# Minibinder variants against a Halomonas GST N-terminal domain-containing protein

The target is a GST N-terminal domain-containing protein from Halomonas.

Target sequence: MRTLIQTLLVPLTWVAKKLGTAPEVNRDAAAQAEVDRACEALALYQFWSCPYCVRVRREITCLAVNIEIRDTRLDPEHRRALIEGGGKGQVPCLRIEENGETRWLYESSAIIAYLRRRFGE

Starting binder sequence: SEEESEEFLREILEDMAEVLREARENGESLKAVFDRHLEEVFERFDRYAAKVTDKREQAELDKIIMFFFGLKKNPSLFRGFAAVLLA

Modelled complex:
Amino acid sequence: MRTLIQTLLVPLTWVAKKLGTAPEVNRDAAAQAEVDRACEALALYQFWSCPYCVRVRREITCLAVNIEIRDTRLDPEHRRALIEGGGKGQVPCLRIEENGETRWLYESSAIIAYLRRRFGE
Amino acid sequence: SEEESEEFLREILEDMAEVLREARENGESLKAVFDRHLEEVFERFDRYAAKVTDKREQAELDKIIMFFFGLKKNPSLFRGFAAVLLA
């Protein structure tokens, strides 16, 4: 039992350590406040163990943006909102509110491209 | 918290111990038993990740999630992991 615990724990911790720290965009406080304000109009519909959602969350971290997470596996109301608003229950999906309009952007690659274009340097 | 992350890791290790025990007792391939338990493992990830507020811890958890998906999809990676488990 103790040997099994050591055997499993070492690979998990080794993987975590070897992957390193994700890069972060550096901004001054004023620029970050502008980004944070822009992100208030965004929400990411996702579930935590979804690999495509992981890719989007990684990009969010790299860009130092603060986007609300709306989990569709643990919260039935978020799942319903995604289906009714976006038209399908597929995740990840980025909900974007601009000029009184709501846009539902599906596909992890499209979401990542959007985030890079809007918040990247 | 540190206590919550330790409990989570213990639960994952207990799941792996159960996979090993079940495979031995039933005479099944380790991969087949692992794949059957994997959905429950991901359900544990879903529930724990929802409680994590620290973005750095969240990023580390995401790396572990992707490792488990690698074990599902990559037979060579799984064989290496299984060899470590059996040692």

All structures and outcomes described here are computed predictions, not measurements.

## Trial 1: D46P

In the predictions, D46P appears to compromise binding severely. In the starting binder, Asp46 on helix 2 hydrogen-bonds to target Ser49, including its backbone, and forms a salt bridge with target Arg73. With proline there, the binder cannot be placed reliably on the target. Proline lacks the carboxylate and tends to break helices, and either effect could be responsible. The starting binder remains the parent sequence, the best design so far and the basis of the next trial.

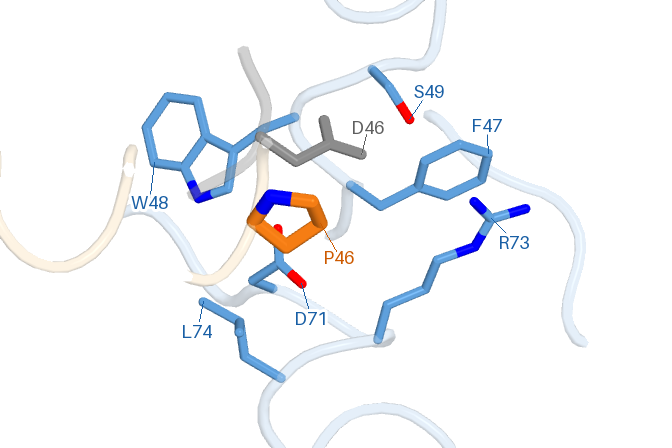
D46P, with the old side chain in gray, the new one in orange, and target residues including Trp48, Ser49 and Arg73 in blue. Here and below, any dashes link polar atoms that lie close in one sampled model; only those that persist from model to model count as bonds in the text.

## Trial 2: Q58W/L85P

With Q58W/L85P applied, predicted binding is greatly reduced. On binder helix 3, Trp58 keeps the glutamine's contact with target Trp48 and adds target Ile69. On helix 4, Leu85 has no consistent partner, and its proline replacement only grazes target Thr3. A distorted helix is a plausible cause, but the bulky tryptophan cannot be ruled out. Neither mutation is kept.

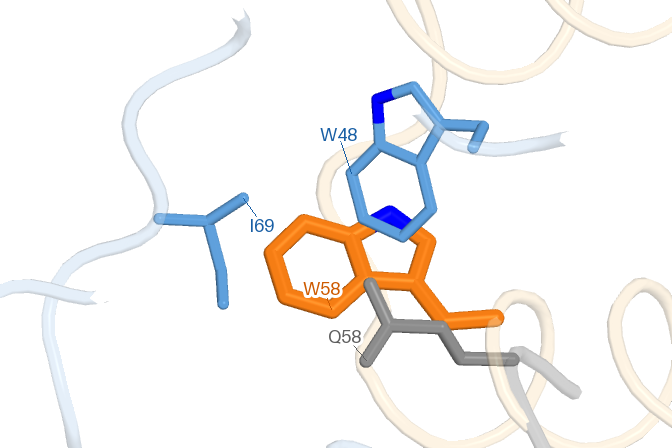
Q58W beside target Trp48 and Ile69.

## Trial 3: L85Y

As for L85Y, the modelled binder ends up binding about as well as before. Tyrosine gives this helix 4 position a contact with target Leu8, and the binder shifts on the target. The added contact brings no clear net gain, so the parent sequence keeps Leu85.

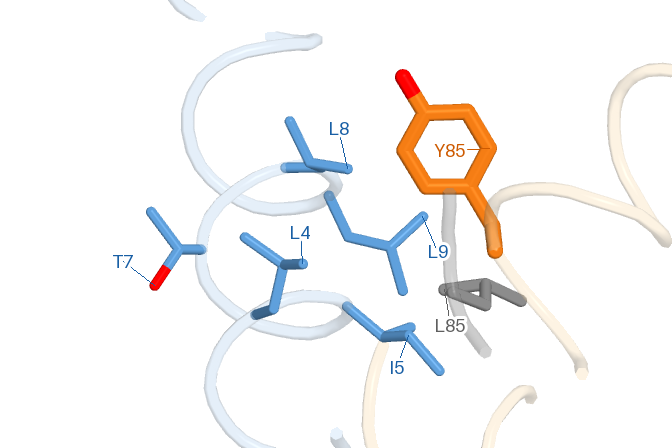
L85Y with target Leu4, Ile5, Thr7, Leu8 and Leu9.

## Trial 4: D62W

Introduce D62W and what you get is a steep decline in predicted binding. Binder Asp62, on helix 3, rests against target Val54 and forms a salt bridge with target Arg57. The tryptophan variant has no dependable binding arrangement, probably because a large neutral ring neither pairs with the arginine nor fits the space. Asp62 stays.

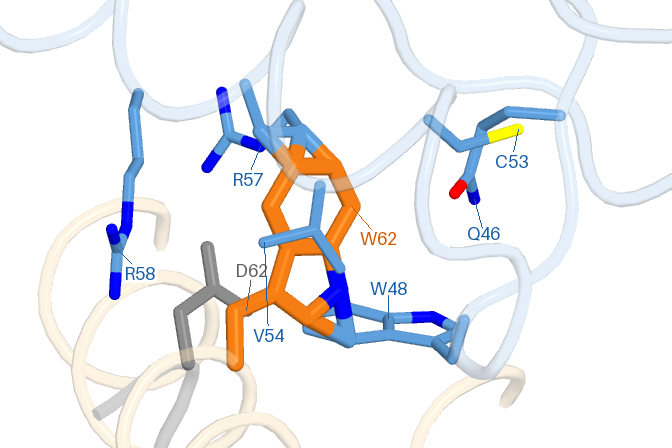
D62W among target residues including Trp48, Val54, Arg57 and Arg58.

## Trial 5: F81I

Applied to this binder, F81I is predicted to be detrimental to binding. Phe81 on binder helix 4 lies against target Leu8, whereas isoleucine makes no lasting contact, presumably because it is too short. A new contact between binder Leu9 and target Leu9 does not make up the difference, and the mutation is dropped.

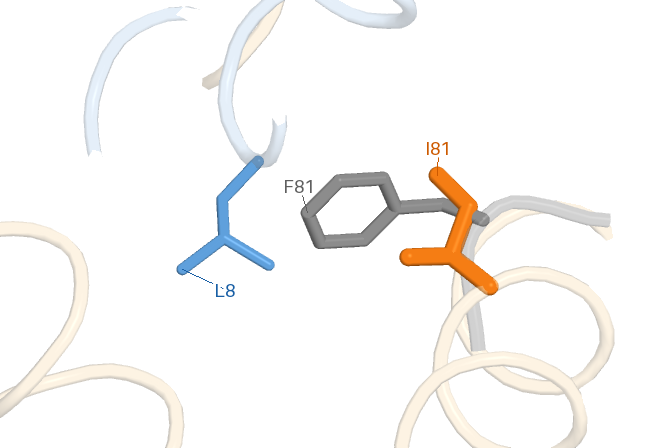
F81I shown with target Leu8.

## Trial 6: E60H

According to the calculations, E60H appears to boost binding. Glu60 on binder helix 3 has no stable partner, while histidine lies against target Ala16 and Lys17. The binder also shifts: its Leu9 meets target Leu9, its Val84 meets target Leu8, and its Phe67 leaves target Val15. A ring may cover the alanine and the lysine's hydrocarbon stem better than a carboxylate does. This variant becomes the parent sequence.

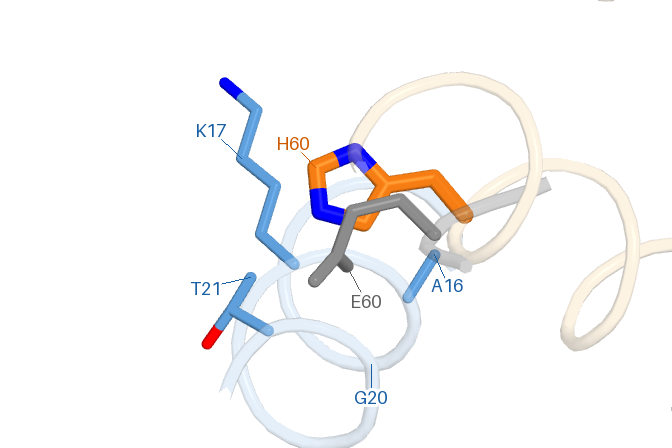
E60H with target Ala16, Lys17, Gly20 and Thr21.

## Trial 7: K63E/F69H

With K63E/F69H applied, binding is expected to be enhanced. Both positions are on binder helix 3. Lys63 holds a positive charge near target Arg58, and glutamate replaces that repulsion with a salt bridge while still touching target Ala16 and Leu19. His69 keeps the phenylalanine's contact with target Pro51 and adds a hydrogen bond to the backbone of target Ser49. Binder Ile64 also gains target Ala16.

Either mutation could explain the gain, and this trial does not separate them. Both join His60 in the parent sequence.

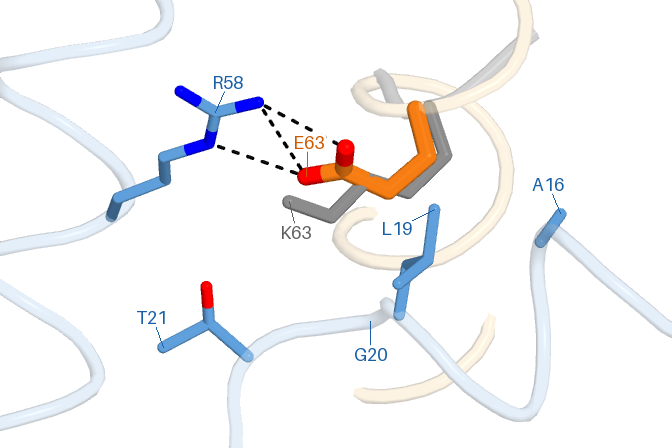
K63E with target residues including Ala16, Leu19 and Arg58.

## Trial 8: R47L

As for R47L, predicted binding ends up about where it was. Arg47 on binder helix 2 only brushes target Leu74, and leucine makes fuller contact with it. The hydrophobic pairing is chemically reasonable but seems to add little here, and it is not carried forward.

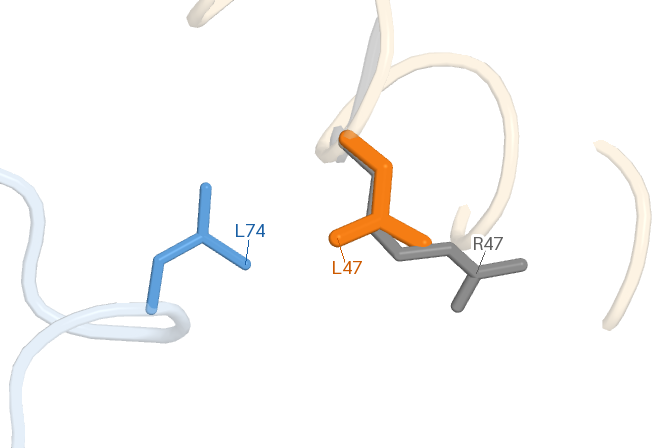
R47L beside target Leu74.

## Trial 9: D46G/F67P

Introduce D46G/F67P and the computed result is a large decline in binding. Glycine removes binder Asp46's bonds to target Ser49 and Arg73, leaving only faint contact with target Trp48 and Leu74. Pro67 still touches target Leu12, as phenylalanine does, but nearby on helix 3, binder Ile64 loses target Ala16 and binder Ile65 loses target Ser49.

New contacts from binder Glu6 to target Thr13 and Lys17, and from binder Arg21 to target Met1, do not compensate. The lost polar bonds and the poor helix-forming tendency of glycine and proline may all contribute. The parent sequence stands.

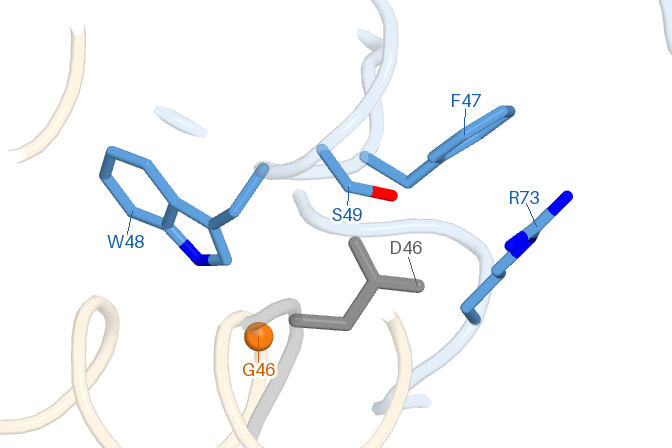
D46G with target Phe47, Trp48, Ser49 and Arg73.

## Trial 10: H60F

H60F is predicted to be neutral for binding the target. Like histidine, phenylalanine covers target Ala16 and Lys17, and it also reaches target Thr13. Binder Glu6 picks up target Thr13 and a salt bridge with target Lys17, while binder Arg21 meets target Met1. The tie suggests that a ring at position 60 matters more than histidine's polarity. His60 is retained.

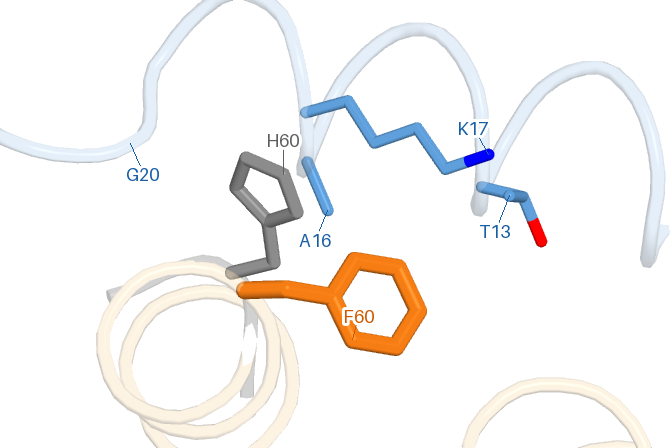
H60F with target Thr13, Ala16, Lys17 and Gly20.

## Trial 11: R10E

In the predictions, R10E appears to be neutral. Arg10 on binder helix 1 leans on target Leu9, whereas glutamate only skims target Arg2, Ile5, Gln6 and Leu9. Binder Glu2 also loses its packing against target Lys17. Tolerance of a charge reversal suggests that position 10 contributes little. The parent sequence keeps arginine.

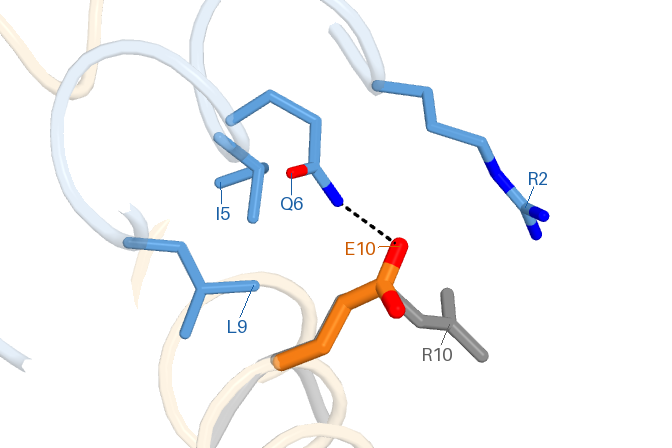
R10E with target Arg2, Ile5, Gln6 and Leu9.

## Trial 12: E2D/D62E

With E2D/D62E applied, modelled binding is sharply reduced. Shortening binder Glu2, on helix 1, removes its packing and salt bridge with target Lys17. Lengthening binder Asp62 preserves the salt bridge with target Arg57 but moves its packing from target Val54 to Trp48.

Other contacts rearrange too. Binder Leu9 loses target Leu12, and binder Leu13 loses target Ile5 and Leu9, while binder Arg10, Glu14 and Leu85 gain target Ile5, Met1 and Leu4, respectively. Both mutations conserve charge, so side-chain length probably matters at one or both sites. Neither is kept.

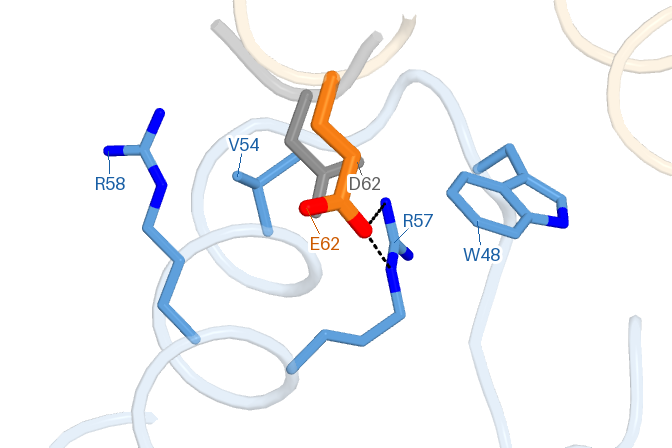
D62E with target Trp48, Val54, Arg57 and Arg58.

## Trial 13: A59N

As for A59N, the binder is expected to bind about as well as before. Ala59 on binder helix 3 sits against target Gly20. Asparagine instead hydrogen-bonds to target Thr61 and the backbone of target Thr21, while binder Glu2 stops resting against target Lys17. The new bonds may only repay the cost of taking polar groups out of water. Ala59 stays.

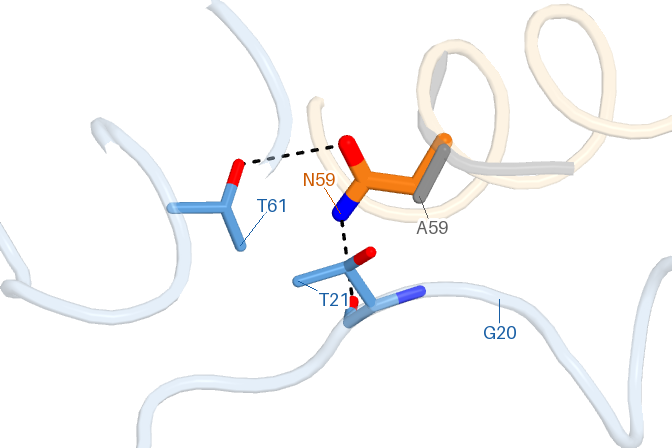
A59N with target Gly20, Thr21 and Thr61.

## Trial 14: A59T

Introduce A59T and there is no real shift in predicted binding. Threonine touches target Gly20 as alanine does, and binder Glu2 again loses its packing against target Lys17. Position 59 seems to accept modestly sized side chains without favoring any of those tried. The parent sequence is unchanged.

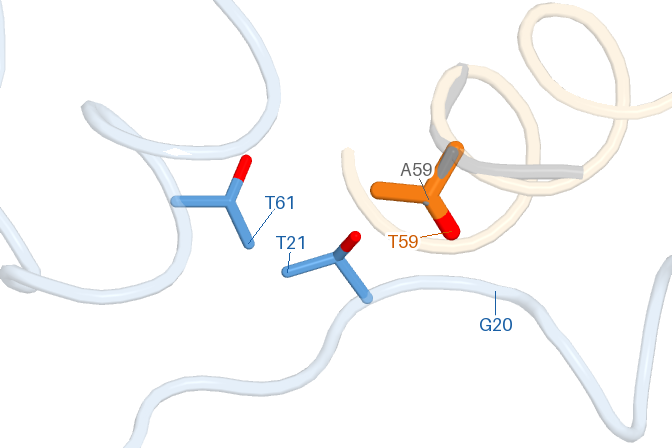
A59T with target Gly20, Thr21 and Thr61.

## Trial 15: H69L/V84I

Applied to this binder, H69L/V84I is predicted to be detrimental to binding. Binder Leu69 still contacts target Pro51, but its side chain cannot hydrogen-bond to the backbone of target Ser49. On helix 4, Ile84 touches target Thr7 and Leu8 just as valine does. Packing between binder Glu2 and target Lys17 is lost, though that also happens in neutral trials. The missing hydrogen bond is the likeliest cause, but the larger Ile84 may contribute. Both mutations are dropped.

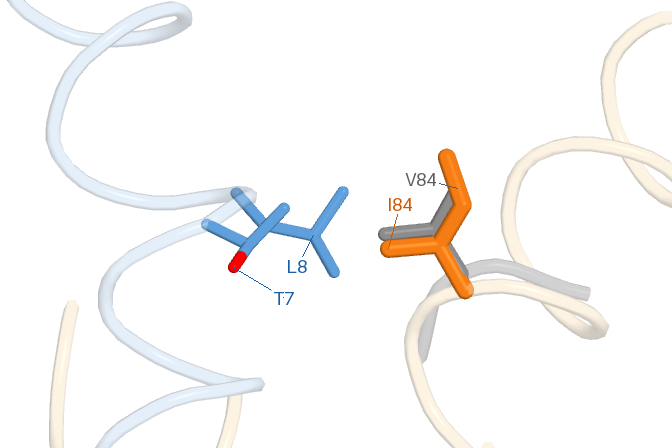
V84I beside target Thr7 and Leu8.

## Trial 16: H69W

As modelled, H69W appears to leave binding much the same. Tryptophan keeps both the contact with target Pro51 and the hydrogen bond to the backbone of target Ser49. Histidine and tryptophan each have a ring NH that phenylalanine and leucine lack, which suggests that a donor matters more here than ring size. The parent sequence keeps His69.

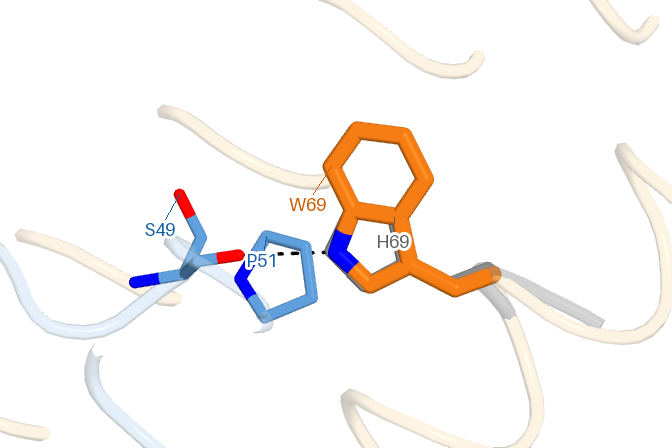
H69W beside target Ser49 and Pro51.

## Trial 17: A49Y/E63L

With A49Y/E63L applied, binding is predicted to be reduced. Tyr49 on binder helix 2 contacts target Trp48, as alanine does. Binder Leu63 retains target Ala16 and Leu19 but gives up the salt bridge with target Arg58. Binder Leu9 and Gln58 lose target Leu12 and Trp48, respectively, and binder Lys55 loses its hydrogen bond to target Asn66. The missing charge pair, crowding by the tyrosine, or both could be responsible. Neither mutation is carried forward.

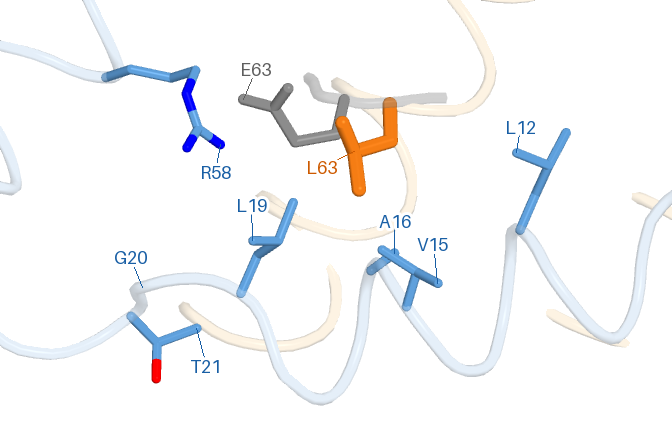
E63L with target residues including Ala16, Leu19 and Arg58.

## Trial 18: R21F

As for R21F, computed binding ends up about the same. Neither arginine nor phenylalanine at this helix 1 position holds a lasting contact with the target. Elsewhere, binder Asp46 gains a hydrogen bond to the backbone of target Trp48, and binder Ala87 meets target Leu4. The contacts do not explain why these additions bring no benefit. Arg21 stays.

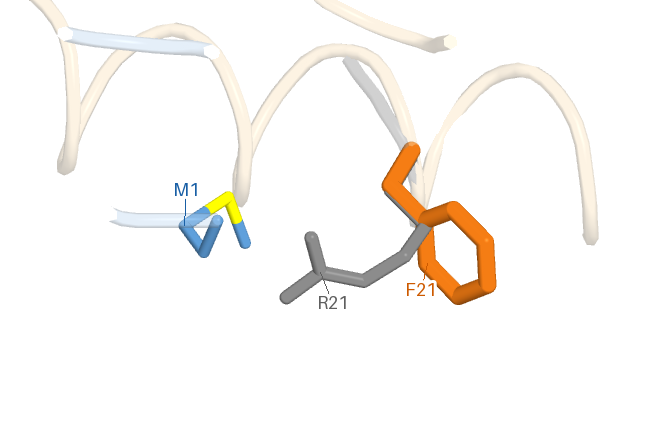
R21F shown with target Met1.

## Final design: E60H/K63E/F69H

The best design in the series carries E60H/K63E/F69H. It is predicted to bind far better than the starting binder, and its interface is modelled with confidence.

Final binder sequence: SEEESEEFLREILEDMAEVLREARENGESLKAVFDRHLEEVFERFDRYAAKVTDKREQAHLDEIIMFFHGLKKNPSLFRGFAAVLLA

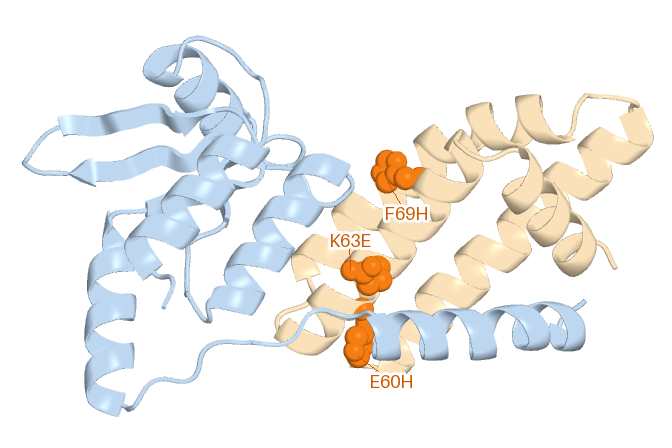
The whole final complex, with the target in pale blue, the binder in pale orange and the E60H/K63E/F69H side chains as orange spheres.

## What the predictions favor against this target

The predictions favor acidic binder residues facing the target's arginines: Asp46 for Arg73, Asp62 for Arg57 and Glu63 for Arg58. Support is strongest for the aspartates, where single mutations are very damaging, although the replacements tested alone are drastic. Evidence for Glu63 comes only from paired mutations.

The target loop around Ser49 appears to reward hydrogen bonding, both from binder Asp46 and from a ring donor, histidine or tryptophan, at binder position 69.

Along the target's N-terminal helix, the predictions favor rings and hydrophobic side chains. Histidine or phenylalanine at binder position 60 covers target Ala16 and Lys17, and binder Phe81 reaches target Leu8 where isoleucine does not. Binder Leu9, Leu13, Ile64, Phe67 and Val84 line the same helix, though none is tested alone. Binder positions 10, 21, 47, 59 and 85 tolerate the single mutations tried, with no predicted gain even when contacts are added.

The changes to avoid, on these predictions, are proline within the binder's helices, a bulky residue at position 62, and probably a positive charge facing target Arg58 or the loss of the donor at position 69. Even swaps between aspartate and glutamate call for care, since the favored interface seems to depend on a side chain's reach as well as its charge.